Mutating an antibody Fv against a PadR domain protein

The target is a transcription regulator PadR N-terminal domain-containing protein from Pseudonocardiaceae: MVARREPKMTLPTQLVLGVLLAEPDKEHYGLEVCQAAGLPSGTVHPILARLESCGWVTSQWEEVDPREQGRPRRRYYRMTPDGVAAAQAAVARAHGSITRLGLLRAHPAGGT

The starting binder is an antibody Fv: VH: EVQLVQSGAEVKKPGESLKISCKGSGYSLIMYRVGWVRQMPGKGLEWMGDIYMFLSFIYYSEKFKVQVTISADKSISTAYLQWSSLKASDTAMYYCARNSDGGWLPLAYWGQGTLVTVSS VL: DIVMTQTPLSLSVTPGQPASISCRSSQSLVGGSGRNYLHWYLQKPGQSPQLLIYEASNRFEGVPDRFSGSGSGTDFTLKISRVEAEDVGVYYCMQSDERPYTFGQGTKVEIK

The two are predicted to dock like this:
Amino acid sequence: MVARREPKMTLPTQLVLGVLLAEPDKEHYGLEVCQAAGLPSGTVHPILARLESCGWVTSQWEEVDPREQGRPRRRYYRMTPDGVAAAQAAVARAHGSITRLGLLRAHPAGGT
Amino acid sequence: EVQLVQSGAEVKKPGESLKISCKGSGYSLIMYRVGWVRQMPGKGLEWMGDIYMFLSFIYYSEKFKVQVTISADKSISTAYLQWSSLKASDTAMYYCARNSDGGWLPLAYWGQGTLVTVSS
Amino acid sequence: DIVMTQTPLSLSVTPGQPASISCRSSQSLVGGSGRNYLHWYLQKPGQSPQLLIYEASNRFEGVPDRFSGSGSGTDFTLKISRVEAEDVGVYYCMQSDERPYTFGQGTKVEIK
């Protein structure tokens, strides 16, 4: 395992974690994270890779048949149990008006 | 053993307000998603909505979103379900339930329930 | 909303005999990972619901191995290999694939 150091809590990282932490029991596809966080894929995918390398997230390819779906298989991401706890602690340390504003704007219509 | 402790039974009249609470037994709910479930007398279970307390993300079932308010006070790690004006049809048992550690299992642990009786 | 339909709604069982409860959903509960977002709960008389089976087939902590779950997609089954007096109560299936989460109507299991 490469270094297990905590990811740097940049605002984009906090937004990605906010999306994942809102539904920790669900798989999240990369495009869905980008849309919910309001961030381009070139920003989100390196963050997801760093979260996976530190053990906060796991990823797998879809098990569905691409021919039945009419599209390529998508990679999905899920928080690990340790990742949920660690991410909450890290976001709390970086918490403030930035975290509150960023996370609220990253979670549209699905939450009331 | 009970993992969540809810506030006690309530006897109310139509038109009165009510706020019932849910708290972890000896631990903080801040890292958990807490759902509210209604069970009318002799009926099944109905999911009303939930709150992810740390981020204050709230979902409502469409049926309940104008009837109740789901909220939390993070400083005392407490989730709430609230009515501004009770109706007799609100008579029911109300459960809170939280997800498992790590968030993988929704409604894994349940409170003891709060019986709300609304009658004239 | 995903409609969950249980059959039978009532079941009277001789102690030591098997019981089987069916749950059907109005749409597939399978995620991209192959996970089924279907769970089973038991509410014993006068008690709160308790989780028995998660993700169709996994026993929750402390649940006896006489309980088993099976099925995928839209059709799920809970089986009790030998019903005991302590198994009396109402059994619910519940889906967590999408909000609002929805329960089946419940199956009341009694000893005759």

The site spans helices (including Gly18, Ala22, Gln88 and Val91), a charged loop (Glu23 to Glu27) and a strand (Tyr76 and Arg78). Binder residues are labeled VH or VL, and unlabeled residues are the target's. Numbering is sequential along each chain and follows no antibody scheme. Every structure and binding outcome here is computed, and none is measured. A script chooses the mutations, applying each set to the best design so far, the incumbent.

Design 1 combines VL p.Gly32Lys and VL p.Arg35Tyr in CDR-L1 with VL p.Arg99Ile in CDR-L3. The starting Fv cannot be placed reliably on the target, so its contacts are unknown. Modeling suggests that affinity stays about the same, and the incumbent remains. The variant's position is also uncertain, leaving no contacts to interpret.

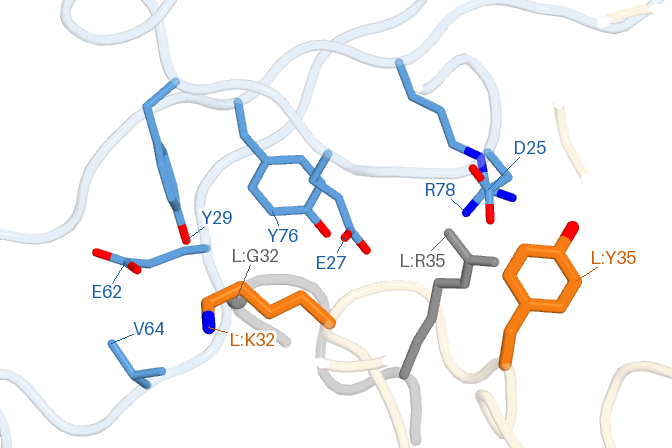
VL p.Gly32Lys and VL p.Arg35Tyr near Asp25, Glu27 and Arg78, with old side chains gray, new ones orange and target residues blue. The close-ups each come from a single predicted structure, whose polar contacts are dashed; the text follows the consensus of the predictions, so the two can differ.

Design 2 makes VH p.Phe54Val in CDR-H2, VH p.Gly103Ala in CDR-H3 and VL p.Ser33Tyr in CDR-L1. The prediction places it below the incumbent. Without a dependable pose, the cause remains open.

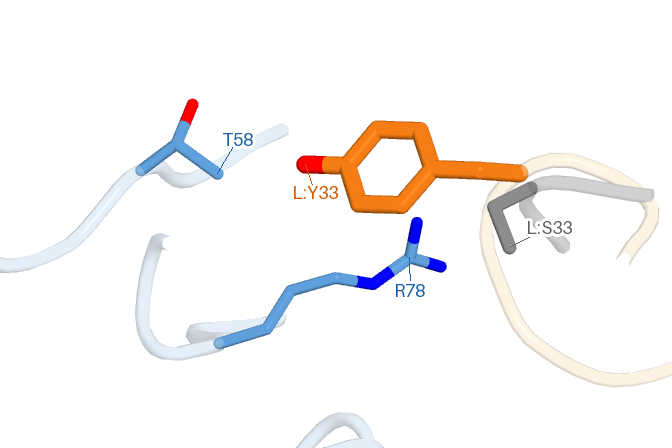
VL p.Ser33Tyr near Thr58 and Arg78, with the old binder overlaid on the new pose.

Design 3 adds hydrophobic side chains through VL p.Gly31Leu in CDR-L1 and VL p.Asp97Ile in CDR-L3. The modeled complex appears about as stable as the incumbent's, so neither is kept. VL Leu31 lies against Glu27 and Tyr29, while VL Ile97 grazes Lys26. Contact alone evidently need not improve predicted binding.

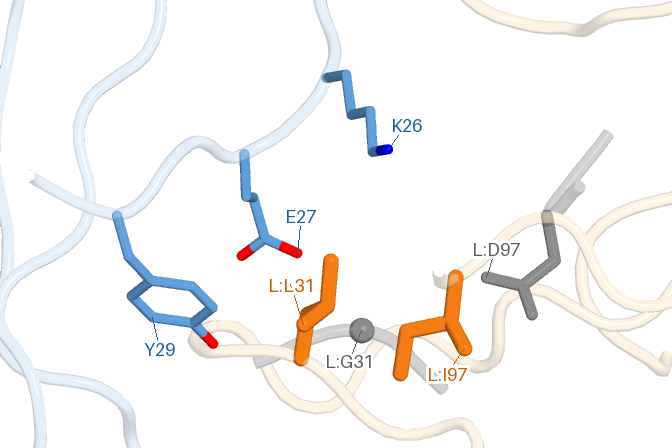
VL p.Gly31Leu and VL p.Asp97Ile with Lys26, Glu27 and Tyr29.

Design 4 puts an aromatic ring into CDR-L1 with VL p.Gly32Tyr. The variant is expected to roughly equal the incumbent in binding and is set aside. The ring rests on Tyr29, perhaps too peripheral a contact to anchor the Fv.

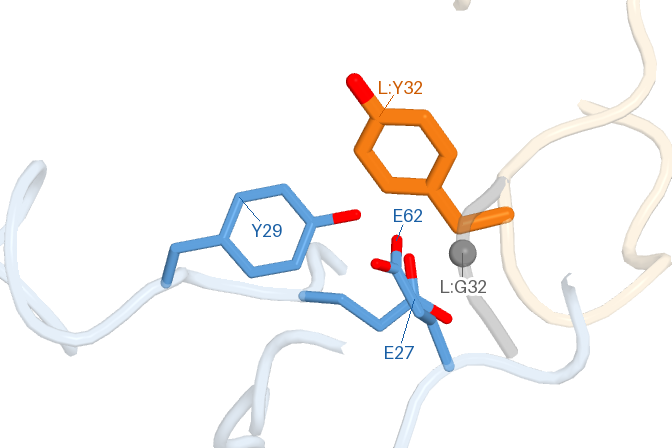
VL p.Gly32Tyr with Glu27, Tyr29 and Glu62.

Design 5 makes CDR-H2 more polar through VH p.Leu55Lys and VH p.Phe57Gln. Modeling suggests that the binder loses affinity. Reduced hydrophobic surface may be responsible, but no reliable pose supports this, and neither mutation is tested alone.

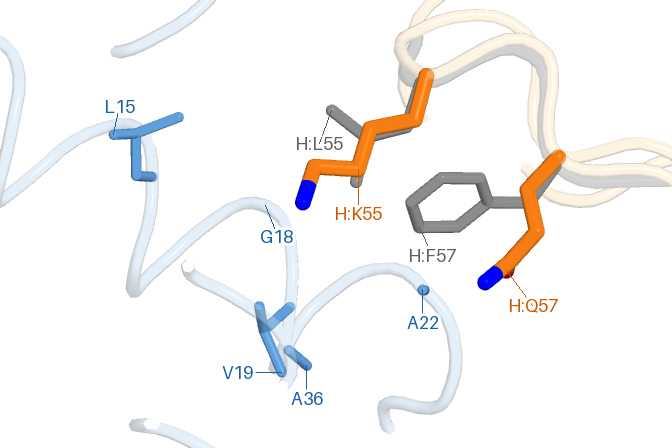
VH p.Leu55Lys and VH p.Phe57Gln near Gly18, Val19 and Ala22, with the old binder overlaid on the new pose.

Design 6 joins VH p.Arg33Met in CDR-H1 to VL p.Ser33Phe and VL p.Gly34Asn in CDR-L1. Its computed binding ranks below the incumbent's. Charge, bulk and flexibility change together, and the uncertain structure cannot separate their effects.

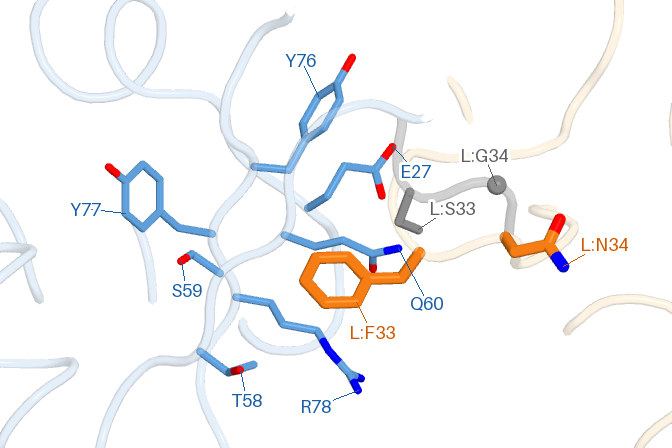
VL p.Ser33Phe and VL p.Gly34Asn near Glu27, Tyr76 and Arg78.

Design 7 trades hydrophobic CDR-H2 side chains for amides with VH p.Phe54Asn and VH p.Ile58Gln. The predicted complex appears less stable than the incumbent's. No trustworthy contacts explain this, although it echoes design 5.

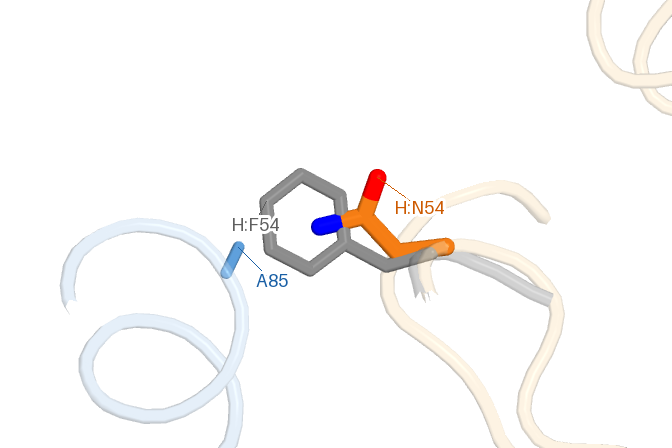
VH p.Phe54Asn near Ala85, with the old binder overlaid on the new pose.

Design 8 removes aromatic rings through VH p.Phe57Thr in CDR-H2 and VL p.Tyr101Asn in CDR-L3. It is expected to fall short of the incumbent in binding. Its placement is unresolved, and either mutation could be responsible.

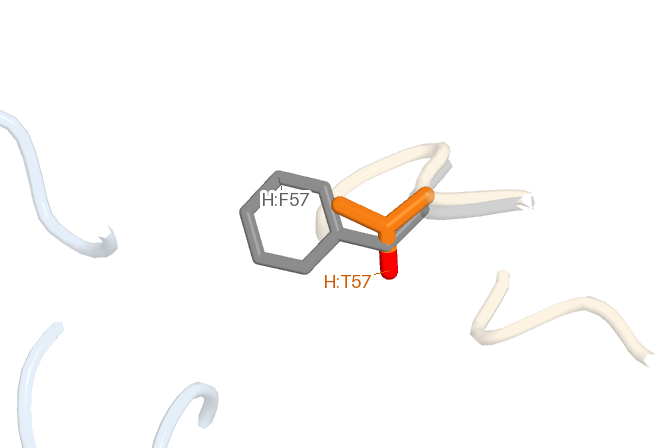
VH p.Phe57Thr, with the old binder overlaid on the new pose and no target residue close enough to draw.

Design 9 makes VL p.Ser96Arg, replacing a small CDR-L3 residue of unknown contacts with a long, positive one. Modeling suggests a large gain in affinity, and this becomes the incumbent. VL Arg96 forms salt bridges with Glu23 and Asp25, and meets Lys26 through packing and a backbone hydrogen bond. As the only mutation, it earns the credit. Its broad guanidinium group can span neighboring carboxylates, which probably anchors the Fv on this loop.

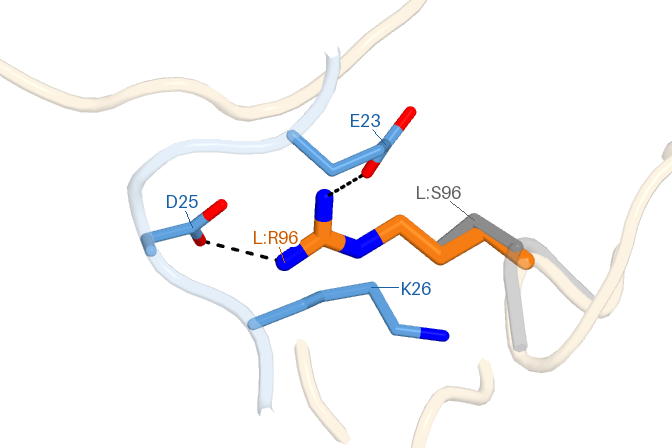
VL p.Ser96Arg near Glu23, Asp25 and Lys26, with the old binder overlaid on the new pose.

Design 10 adds VL p.Gly31Leu and VL p.Gly32Val. In the incumbent, VL Gly31 brushes Glu27 and Val64, while the VL Gly32 backbone hydrogen-bonds to Glu27, Tyr29 and the Glu63 backbone. The prediction places the variant far below the incumbent, and it has no reliable pose. Both positions accepted side chains earlier, before VL Arg96 was present. Plausibly, glycine matters once the anchored Fv holds this backbone close to the target, though the pair cannot be separated.

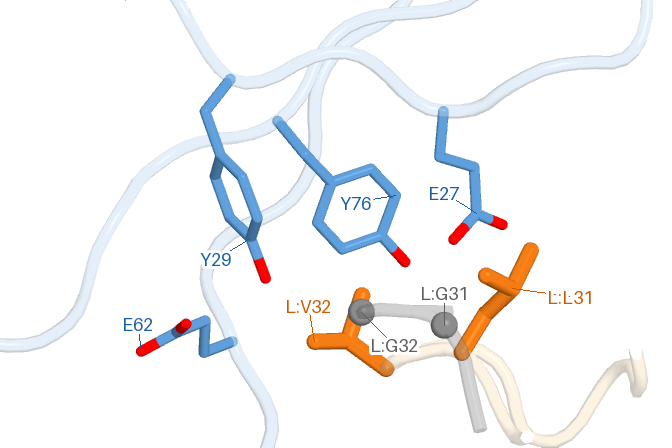
VL p.Gly31Leu and VL p.Gly32Val near Glu27, Tyr29 and Glu62.

Design 11 makes VH p.Ile58His in CDR-H2 and VH p.Trp104Lys in CDR-H3. The isoleucine touches Ala106, and the tryptophan covers Pro24, Asp25 and Val84. The modeled complex appears about as stable as before, so the incumbent stays. VH His58 finds no lasting partner, and VH Lys104 contacts only Asp25. The pose shifts: VH Tyr52 and VH Phe54 leave Gln88 for Leu21 and Val91 respectively, and VH Phe57 moves from His107 to Val19. This new packing may offset the losses.

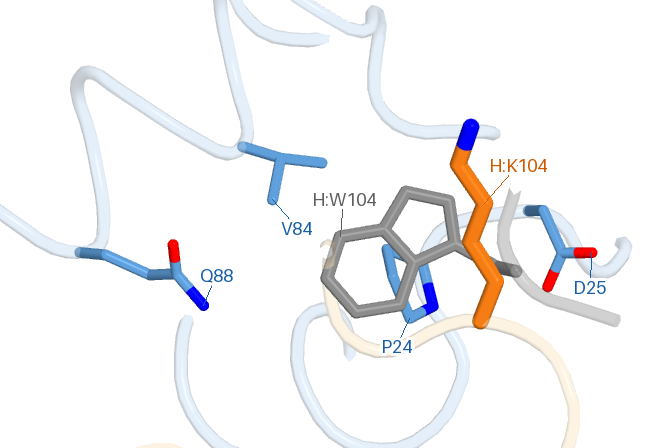
VH p.Trp104Lys with Pro24, Asp25, Val84 and Gln88.

Design 12 combines VH p.Phe57Gln, VH p.Asn99Arg and VL p.Arg35Lys. VH Phe57 lies against Gly18 and His107, while VH Asn99 in CDR-H3 has no consistent contact. VL Arg35 engages Asp25 through a salt bridge and a hydrogen bond to its backbone, but sits near the similarly charged Arg78. The variant is expected to far surpass the incumbent in binding, and replaces it.

VH Arg99 now rests on Pro24 and hydrogen-bonds to Gln88. VH Gln57 only skims Ala22, and VL Lys35 lies against Arg78 despite their like charges. As the pose shifts, VH Met31 reaches Val91, VH Tyr52 moves its hydrogen bond from Gln88 to the Gly18 backbone, and VH Phe54 leaves Gln88 and Ala92. The new arginine's reach is a plausible explanation, but no mutation is isolated.

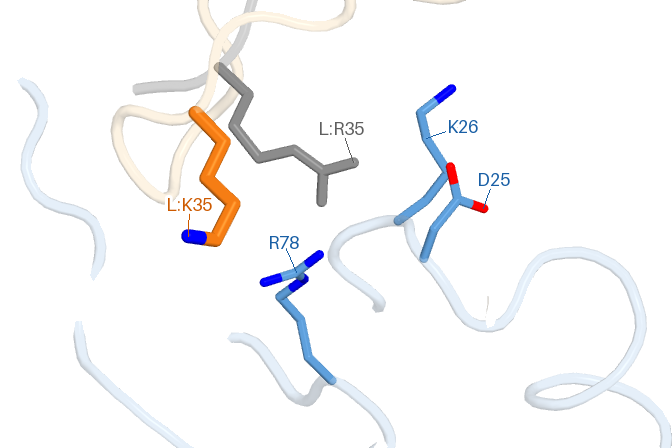
VL p.Arg35Lys with Asp25, Lys26 and Arg78.

Design 13 makes VH p.Tyr32Met, VH p.Phe54Ile and VL p.Ser33Trp. VH Tyr32 in CDR-H1 hydrogen-bonds to Gln88, VH Phe54 contacts Gly18, Val91 and His95, and VL Ser33 hydrogen-bonds to Glu27 and touches Tyr76. Modeling suggests that the binder loses affinity. VH Met32 scarcely reaches Gln88, and VH Ile54 holds no contact. VL Trp33 spreads across Glu27, Thr58 to Gln60, Tyr76 and Arg78 without the serine's hydrogen bonds. Its broader surface apparently cannot repay the lost hydrogen bonds and helix packing.

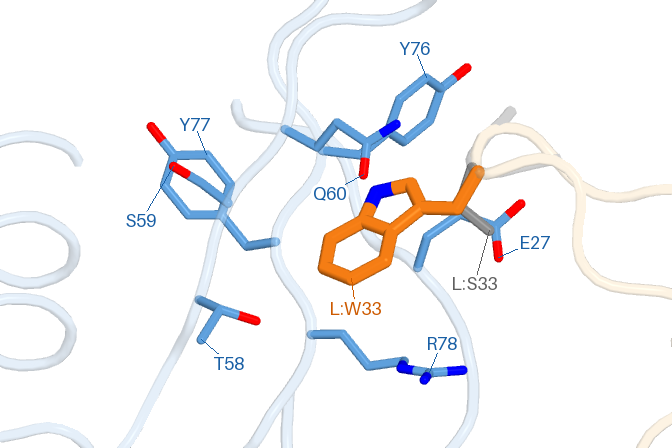
VL p.Ser33Trp near Glu27, Gln60, Tyr76 and Arg78.

Design 14 makes VH p.Met31Leu in CDR-H1 and VH p.Tyr52Phe in CDR-H2. The methionine touches Leu21, Gln88 and Val91, while the tyrosine sits on Gly18 and Ala22 and hydrogen-bonds to the Gly18 backbone. The prediction places the variant above the incumbent, and both mutations are kept. VH Leu31 contacts Gln88, Val91 and Ala92. VH Phe52 gives up the hydrogen bond but adds Leu21 to its packing. Together they may fit this largely nonpolar surface more snugly.

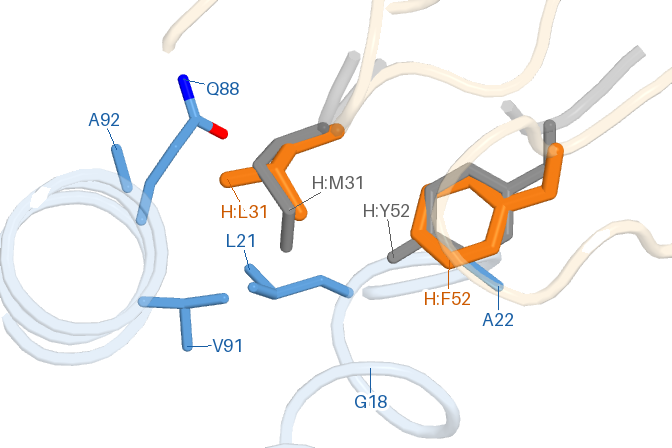
VH p.Met31Leu and VH p.Tyr52Phe with Gly18, Leu21, Ala22, Gln88, Val91 and Ala92.

Design 14 is the best overall, with a confidently modeled interface and far better predicted binding than the start. It carries VH p.Met31Leu, VH p.Tyr52Phe, VH p.Phe57Gln, VH p.Asn99Arg, VL p.Arg35Lys and VL p.Ser96Arg.

Its sequence is: VH: EVQLVQSGAEVKKPGESLKISCKGSGYSLILYRVGWVRQMPGKGLEWMGDIFMFLSQIYYSEKFKVQVTISADKSISTAYLQWSSLKASDTAMYYCARRSDGGWLPLAYWGQGTLVTVSS VL: DIVMTQTPLSLSVTPGQPASISCRSSQSLVGGSGKNYLHWYLQKPGQSPQLLIYEASNRFEGVPDRFSGSGSGTDFTLKISRVEAEDVGVYYCMQRDERPYTFGQGTKVEIK

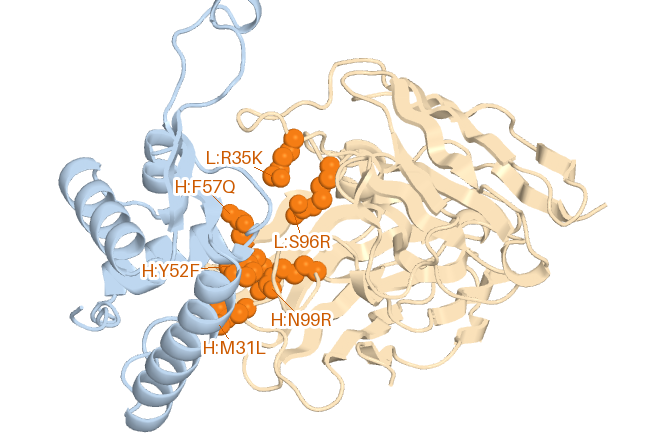
The whole final complex, with the target pale blue, the binder pale orange and side chains that differ from the start as orange spheres.

The predictions favor positive charge facing the target's acidic loop. The clearest evidence is VL Arg96 at Glu23 and Asp25, while VH Arg33 and VL Arg99 also pair with Glu23. Nearby, VL Ser33 and VL Tyr37 hydrogen-bond to Glu27, and VL Glu55 pairs with Arg78. On the helices, the models favor hydrophobic packing from VH Leu31, VH Phe52, VH Phe54 and VH Leu55, with VH Tyr32 and VH Arg99 as hydrogen-bond partners for Gln88. VH Trp104 covers Pro24 and Asp25 but may be replaceable.

The predictions disfavor enlarging VL Gly31 and VL Gly32 together once the Fv is anchored. They also caution against replacing VH Phe54 or putting an aromatic ring at VL Ser33: every such design ranks lower, although each carries other mutations too.